# Mutating a minibinder against an AIG2 family protein

The surface covered by this minibinder lies mostly along one helix of its target, an AIG2 family protein from Peptostreptococcaceae. Tyrosines sit in the middle of the patch, charged side chains surround them, and the helix runs out into an acidic loop.

Target sequence: MKCKMFVYGTLMKGYHNYDKYLKHKALSHKKAYIEGCMYHLPSKKCPAVIDGKDKVYGQVIEIKDDENGTTLKEVDYLERYFDGSDEIMYTREVRDVYYEDGTIEKINVYIFKNDKFLKDNETIYIKNGNWHDYNLKK

Starting binder, 74 residues: MIRVEGMTKEELRRDFEENWEEWRRELKRIYREEGIEALFEADRRIRRVMRALGFPEGIEGLHELVLEVLREDN

Every structure and outcome described here was computed with a structural model, so the effects are plausible predictions that have not been measured.

At the start, the binder's second helix lay across target Y77, R80 and Y81 and presented arginines to the loop around target D86. Its third helix met target K20, Y21 and the stretch from T70 to Y77, while its first helix reached target K73. Each mutant was made from, and compared with, the best design so far, called the parent.

## D43->H and R51->A

In the binder's second helix, D43 lay against target Y77 and hydrogen-bonded to it. R51 formed a salt bridge with target D86 and a hydrogen bond to the backbone of G84. With D43->H and R51->A on the binder, predicted affinity fell sharply relative to the parent.

The mutant could not be placed reliably on the target. Histidine may have crowded the tyrosine, or alanine may have released the loop, but the two effects could not be separated.

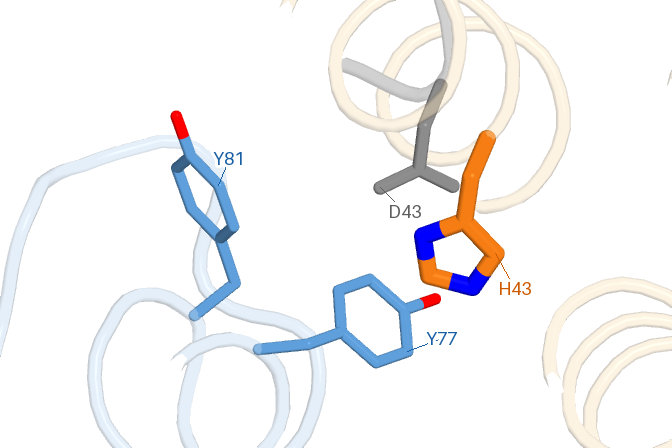
Binder mutation D43->H beside target Y77 and Y81, with the old side chain in gray, the new one in orange and target residues in blue. In every panel, a dashed line is a polar contact in that particular model; the text follows the consensus of the predictions, so the two can differ.

## R47->A

Binder R47, also in the second helix, rested on target Y81, hydrogen-bonded to the backbone of G84 and S85, and paired with the charge of D86. For R47->A, the prediction was that binding went down.

Alanine only grazed target D86. Binder I59 picked up a contact with target G84, but that apparently could not replace a long side chain spanning the tyrosine and the loop beyond it.

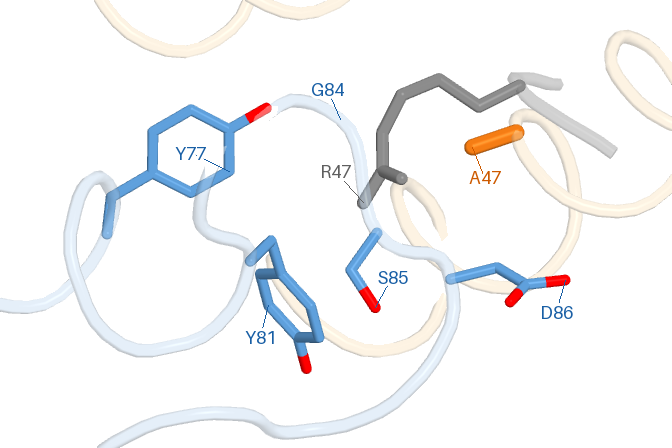
Binder mutation R47->A with target Y77, Y81, G84, S85 and D86.

## Y31->M, F40->Y, R47->A and L67->R

This mutant altered all three binder helices. Y31 had hydrogen-bonded to target K73, F40 had covered target Y77, R80 and Y81, R47 had held the acidic loop, and L67 had leaned on target E74 and Y77. The complex bearing Y31->M, F40->Y, R47->A and L67->R was predicted to be far looser than the parent's.

No dependable arrangement of the complex emerged. R47->A had already hurt on its own, and the further damage could not be assigned among the other mutations.

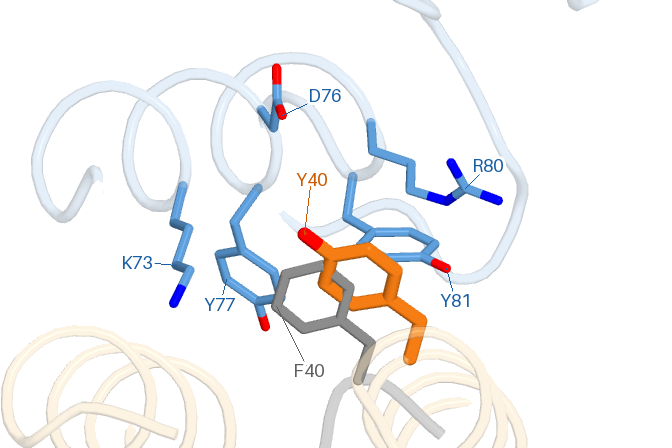
Binder mutation F40->Y with target K73, D76, Y77, R80 and Y81.

## I36->T

I36, early in the binder's second helix, sat against target K73. The mutation I36->T increased predicted affinity, and this mutant became the parent.

Threonine only brushed the lysine, while binder R44 gained a hydrogen bond to the backbone of target D86. A small polar side chain may suit this charged edge better than a larger, greasy one.

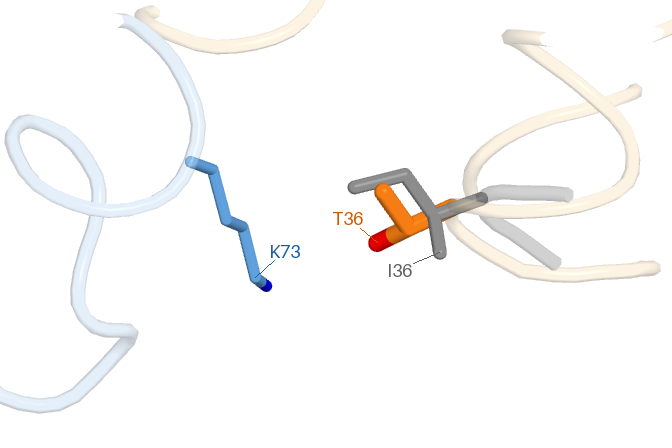
Binder mutation I36->T beside target K73.

## L67->W

In the new parent, L67 on the third helix nestled among target Y21, E74 and Y77. The call for L67->W was a steep drop in predicted binding.

The model found no convincing way to seat this binder. Tryptophan's rigid double ring was probably too large for a space that leucine fitted.

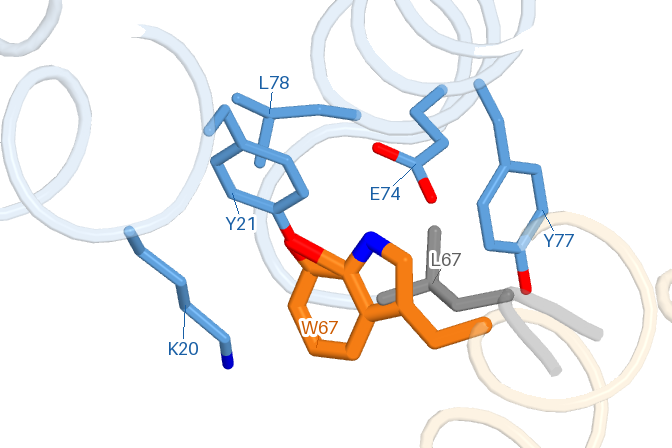
Binder mutation L67->W with target K20, Y21, E74, Y77 and L78.

## D43->S

Binder D43 touched target Y77 and shared a hydrogen bond with it. With D43->S, the modelled complex was about as tight as the parent's, so the mutation was not kept.

Serine preserved both interactions, suggesting that the negative charge was dispensable. Elsewhere, target Y77 gained a hydrogen bond from binder R47 and lost its contact with binder L67.

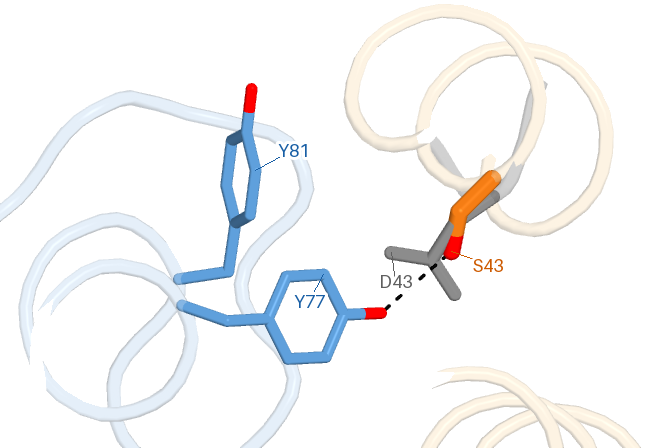
Binder mutation D43->S with target Y77 and Y81.

## W20->R

W20, in the binder's first helix, made no lasting contact with the target. With W20->R, computed affinity rose relative to the parent, and the mutation was carried forward.

Arginine did not engage the target either, and binder L67 lost its contact with target Y77. The contacts do not explain the gain, though an effect on the binder's own fold or charge is possible.

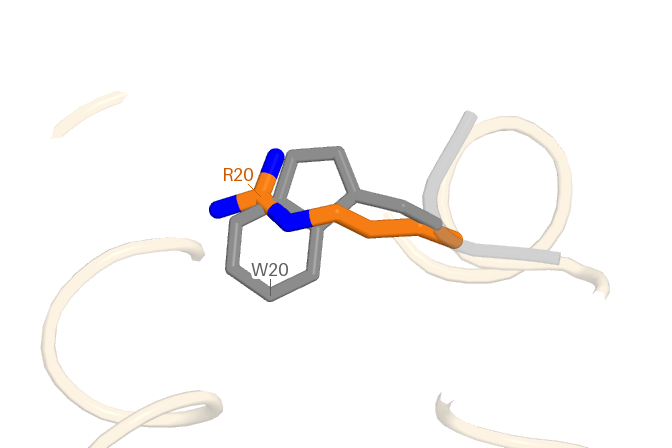
Binder mutation W20->R, with no target residue near enough to draw.

## E37->P

E37, in the binder's second helix, formed a salt bridge with target R80. For E37->P, predicted binding was down by a wide margin.

Proline had no persistent contact with the target. It removed the charge pairing and, lacking a backbone amide hydrogen, may also have disturbed the helix.

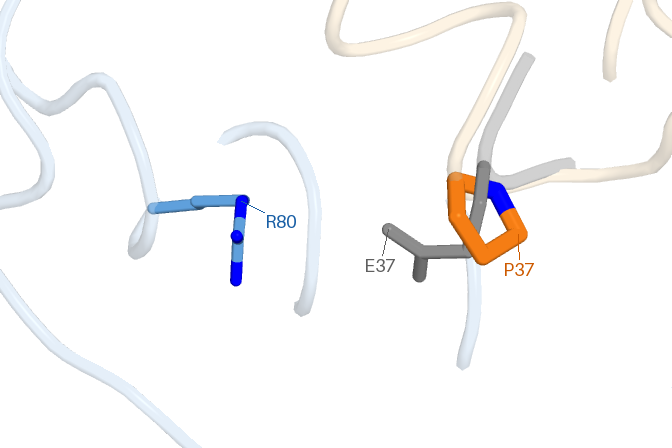
Binder mutation E37->P beside target R80.

## D43->S, G61->A, E68->Q and D73->G

Of these binder positions, only D43 consistently touched the target, at Y77. G61 and E68 lay in the third helix, and D73 in the tail. The complex bearing D43->S, G61->A, E68->Q and D73->G was predicted to be tighter, and all four mutations passed into the parent.

Serine again held target Y77, and binder R47 again gained a hydrogen bond to that tyrosine. Since D43->S alone had been neutral in an earlier parent, the gain may have involved the others. Alanine favors helices more than glycine does, but G61->A was not tested alone.

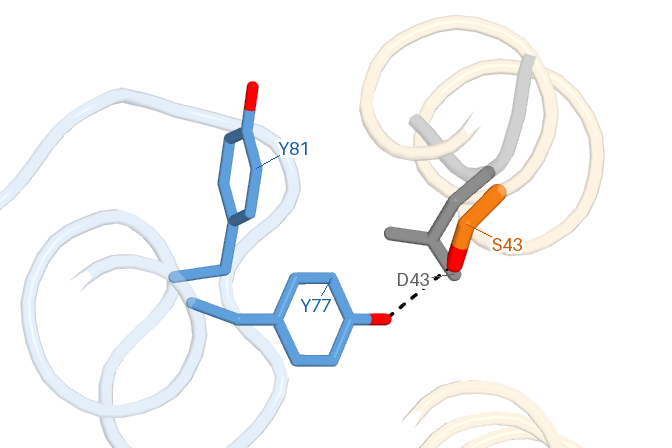
Binder mutation D43->S beside target Y77 and Y81.

## T36->I

Binder T36 now rested against target K73. The mutation T36->I restored the starting residue, and predicted affinity decreased relative to the parent.

Isoleucine touched the same lysine, so contact alone did not explain the difference. Threonine had now been preferred in two backgrounds, perhaps for its smaller size or its polarity.

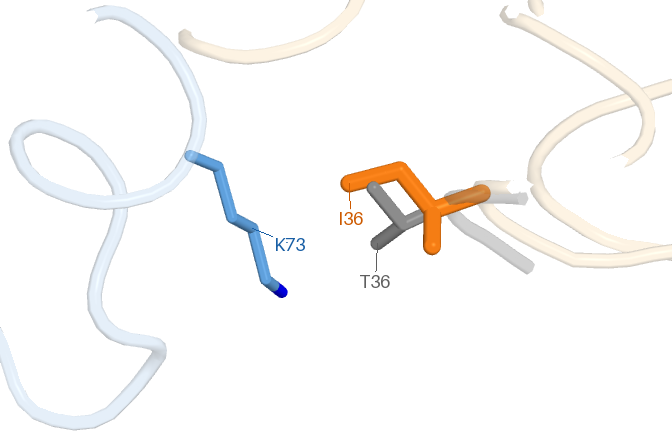
Binder mutation T36->I beside target K73.

## F40->W and R44->D

In the middle of the binder's second helix, F40 lay against target D76, Y77, R80 and Y81. One turn along, R44 touched target Y81 and D86. The prediction for F40->W with R44->D was much weaker binding.

Tryptophan still met target Y77 and R80, with a backbone hydrogen bond to Y81. Aspartate formed a salt bridge with target R80 and both touched and hydrogen-bonded to Y81. However, binder T36 lost target K73, and binder E37 lost its salt bridge to R80. The new interactions seem to have come at the expense of a better arrangement, although neither mutation could be blamed alone.

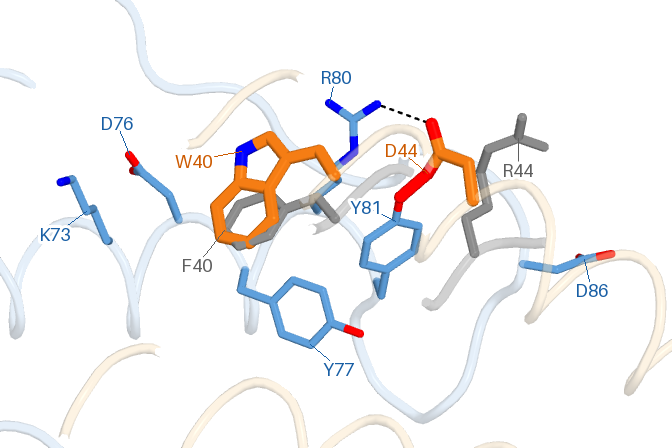
Binder mutations F40->W and R44->D with target K73, D76, Y77, R80, Y81 and D86.

## T36->Q

The mutation T36->Q put a longer polar side chain where the binder's threonine met target K73. The resulting complex was expected to be far looser than the parent's.

Its geometry was too uncertain to read contacts from. Because glutamine and isoleucine both trailed threonine, compactness probably mattered here, and polarity alone was not enough.

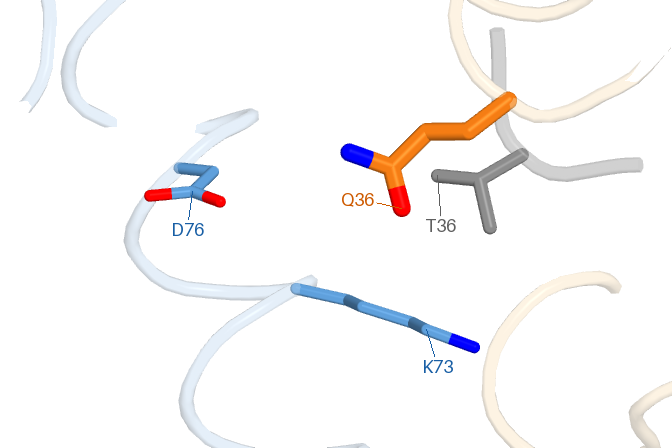
Binder mutation T36->Q with target K73 and D76.

## H63->Y

H63, in the binder's third helix, hydrogen-bonded to target Y21 and leaned on Y77. With H63->Y, predicted affinity roughly matched that of the parent, which was retained.

The new tyrosine gave up the hydrogen bond but touched target Y77, Y81 and G84. Binder L67 regained contact with target Y77, while binder S43 stopped packing against it. These gains and losses may have cancelled.

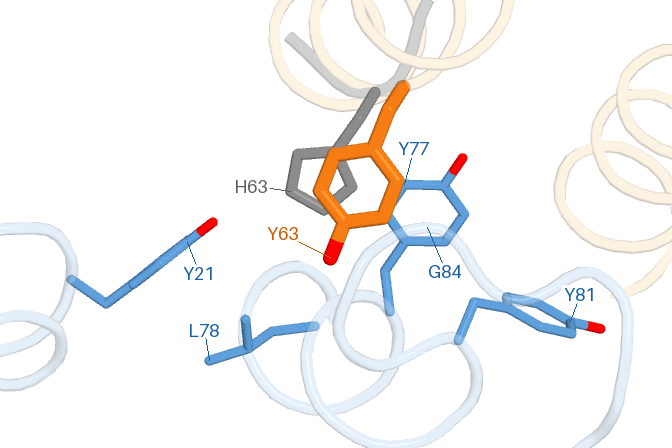
Binder mutation H63->Y with target Y21, Y77, L78, Y81 and G84.

## R47->Y

In this parent, binder R47 lay on target Y81 and hydrogen-bonded to Y77 and the backbone of S85. For R47->Y, computed binding was essentially flat, and arginine stayed.

Tyrosine kept the hydrogen bond to target Y77 and pressed against both Y77 and Y81. Set beside the earlier loss with alanine, this suggests that reach and hydrogen bonding mattered more here than positive charge.

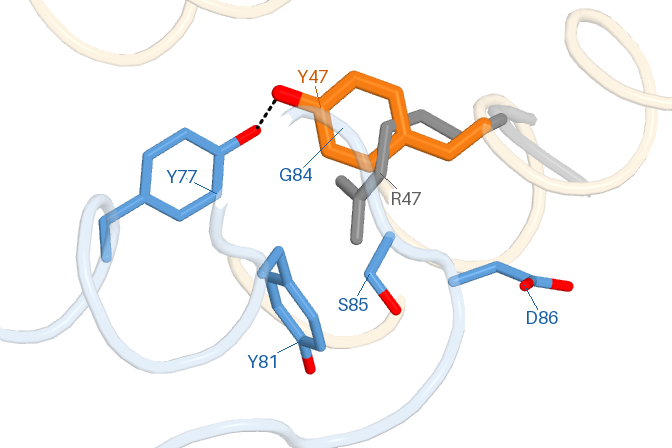
Binder mutation R47->Y with target Y77, Y81, G84, S85 and D86.

## E64->Y

E64, on the binder's third helix, made a salt bridge with target K20. The complex carrying E64->Y was modelled as looser than the parent's.

Tyrosine still hydrogen-bonded to the lysine, but a neutral hydroxyl was probably a poorer partner for that positive charge than a carboxylate.

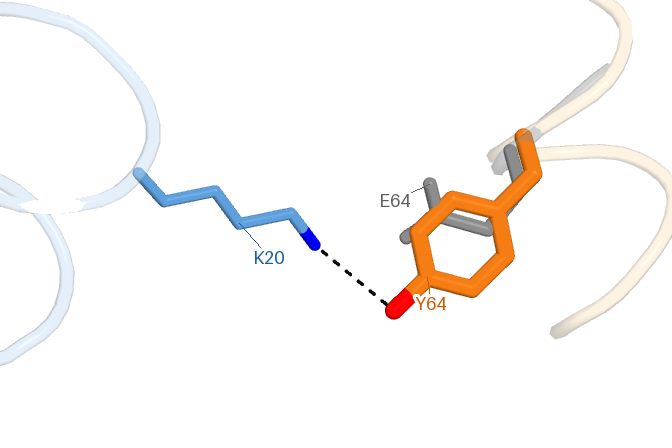
Binder mutation E64->Y beside target K20.

## R48->E, I59->V, E64->W and L70->M

R48, in the binder's second helix, formed a salt bridge with target D86. In the third helix, I59 touched target G84, E64 paired with target K20, and L70 lay against target K73 and E74. With R48->E, I59->V, E64->W and L70->M, predicted affinity decreased greatly.

The binder's position could not be determined with confidence. Losing charge pairs and placing a glutamate near target D86 are plausible causes, though no mutation was isolated.

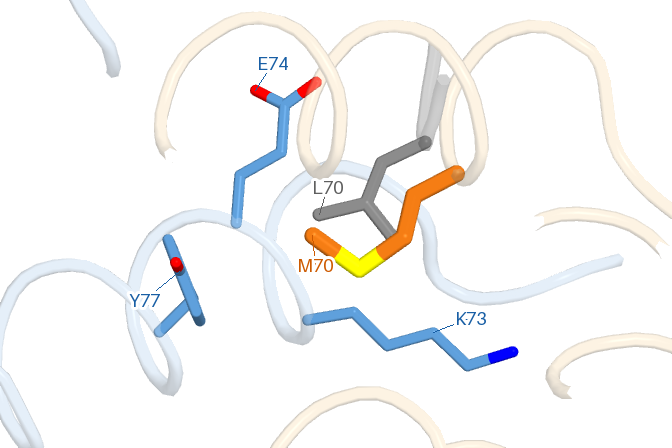
Binder mutation L70->M with target K73, E74 and Y77.

## R3->P and F16->L

Neither R3, in the binder's opening loop, nor F16, in its first helix, had a regular partner on the target. For R3->P with F16->L, predicted binding was up, and both were kept.

The new residues also stayed off the interface, while binder R47 gained a contact with target G84. Either mutation might have adjusted the binder's fold, but the contacts offer little explanation.

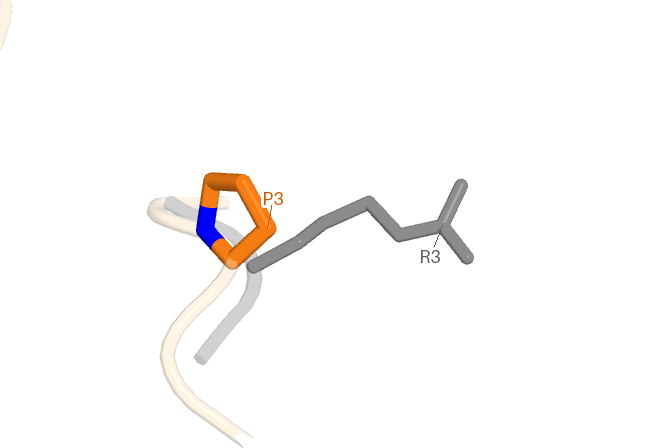
Binder mutation R3->P, with no target residue close enough to show.

## The resulting binder and its interface

That last mutant was the best overall, with predicted binding far better than at the start. It carried R3->P, F16->L, W20->R, I36->T, D43->S, G61->A, E68->Q and D73->G.

Final binder sequence: MIPVEGMTKEELRRDLEENREEWRRELKRIYREEGTEALFEASRRIRRVMRALGFPEGIEALHELVLQVLREGN

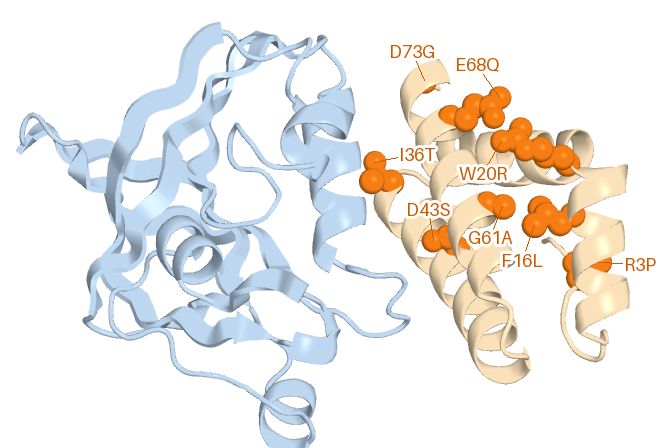
The whole final complex, with the target in pale blue, the binder in pale orange and side chains that differ from the start as orange spheres.

The final interface was modelled with confidence, and of the mutated residues only T36 and S43 belonged to it. Positions away from the target therefore also deserve attention.

At the center, the predictions favored covering target Y77 and Y81 with the binder's second helix: phenylalanine at 40, a small hydrogen-bonding residue such as serine or aspartate at 43, and a long one such as arginine or tyrosine at 47. Histidine or tyrosine served at binder position 63, while nonpolar I59, V66, L67 and L70 completed the third helix's packing.

Around the rim, the favored designs matched the target's charges. Binder E37 paired with target R80, E64 with target K20, and R71 with target E74, while binder R44, R48 and R51 gathered around target D86. Beside target K73, binder Y31 supplied a hydrogen bond, and compact threonine was the best residue tried at 36.

The predictions argued against larger side chains at binder position 36, proline at 37, alanine at 47, tyrosine in place of the acid at 64, and tryptophan at 67. Replacing the arginines at 44, 48 or 51 also looked risky, although those mutations were only tried alongside others.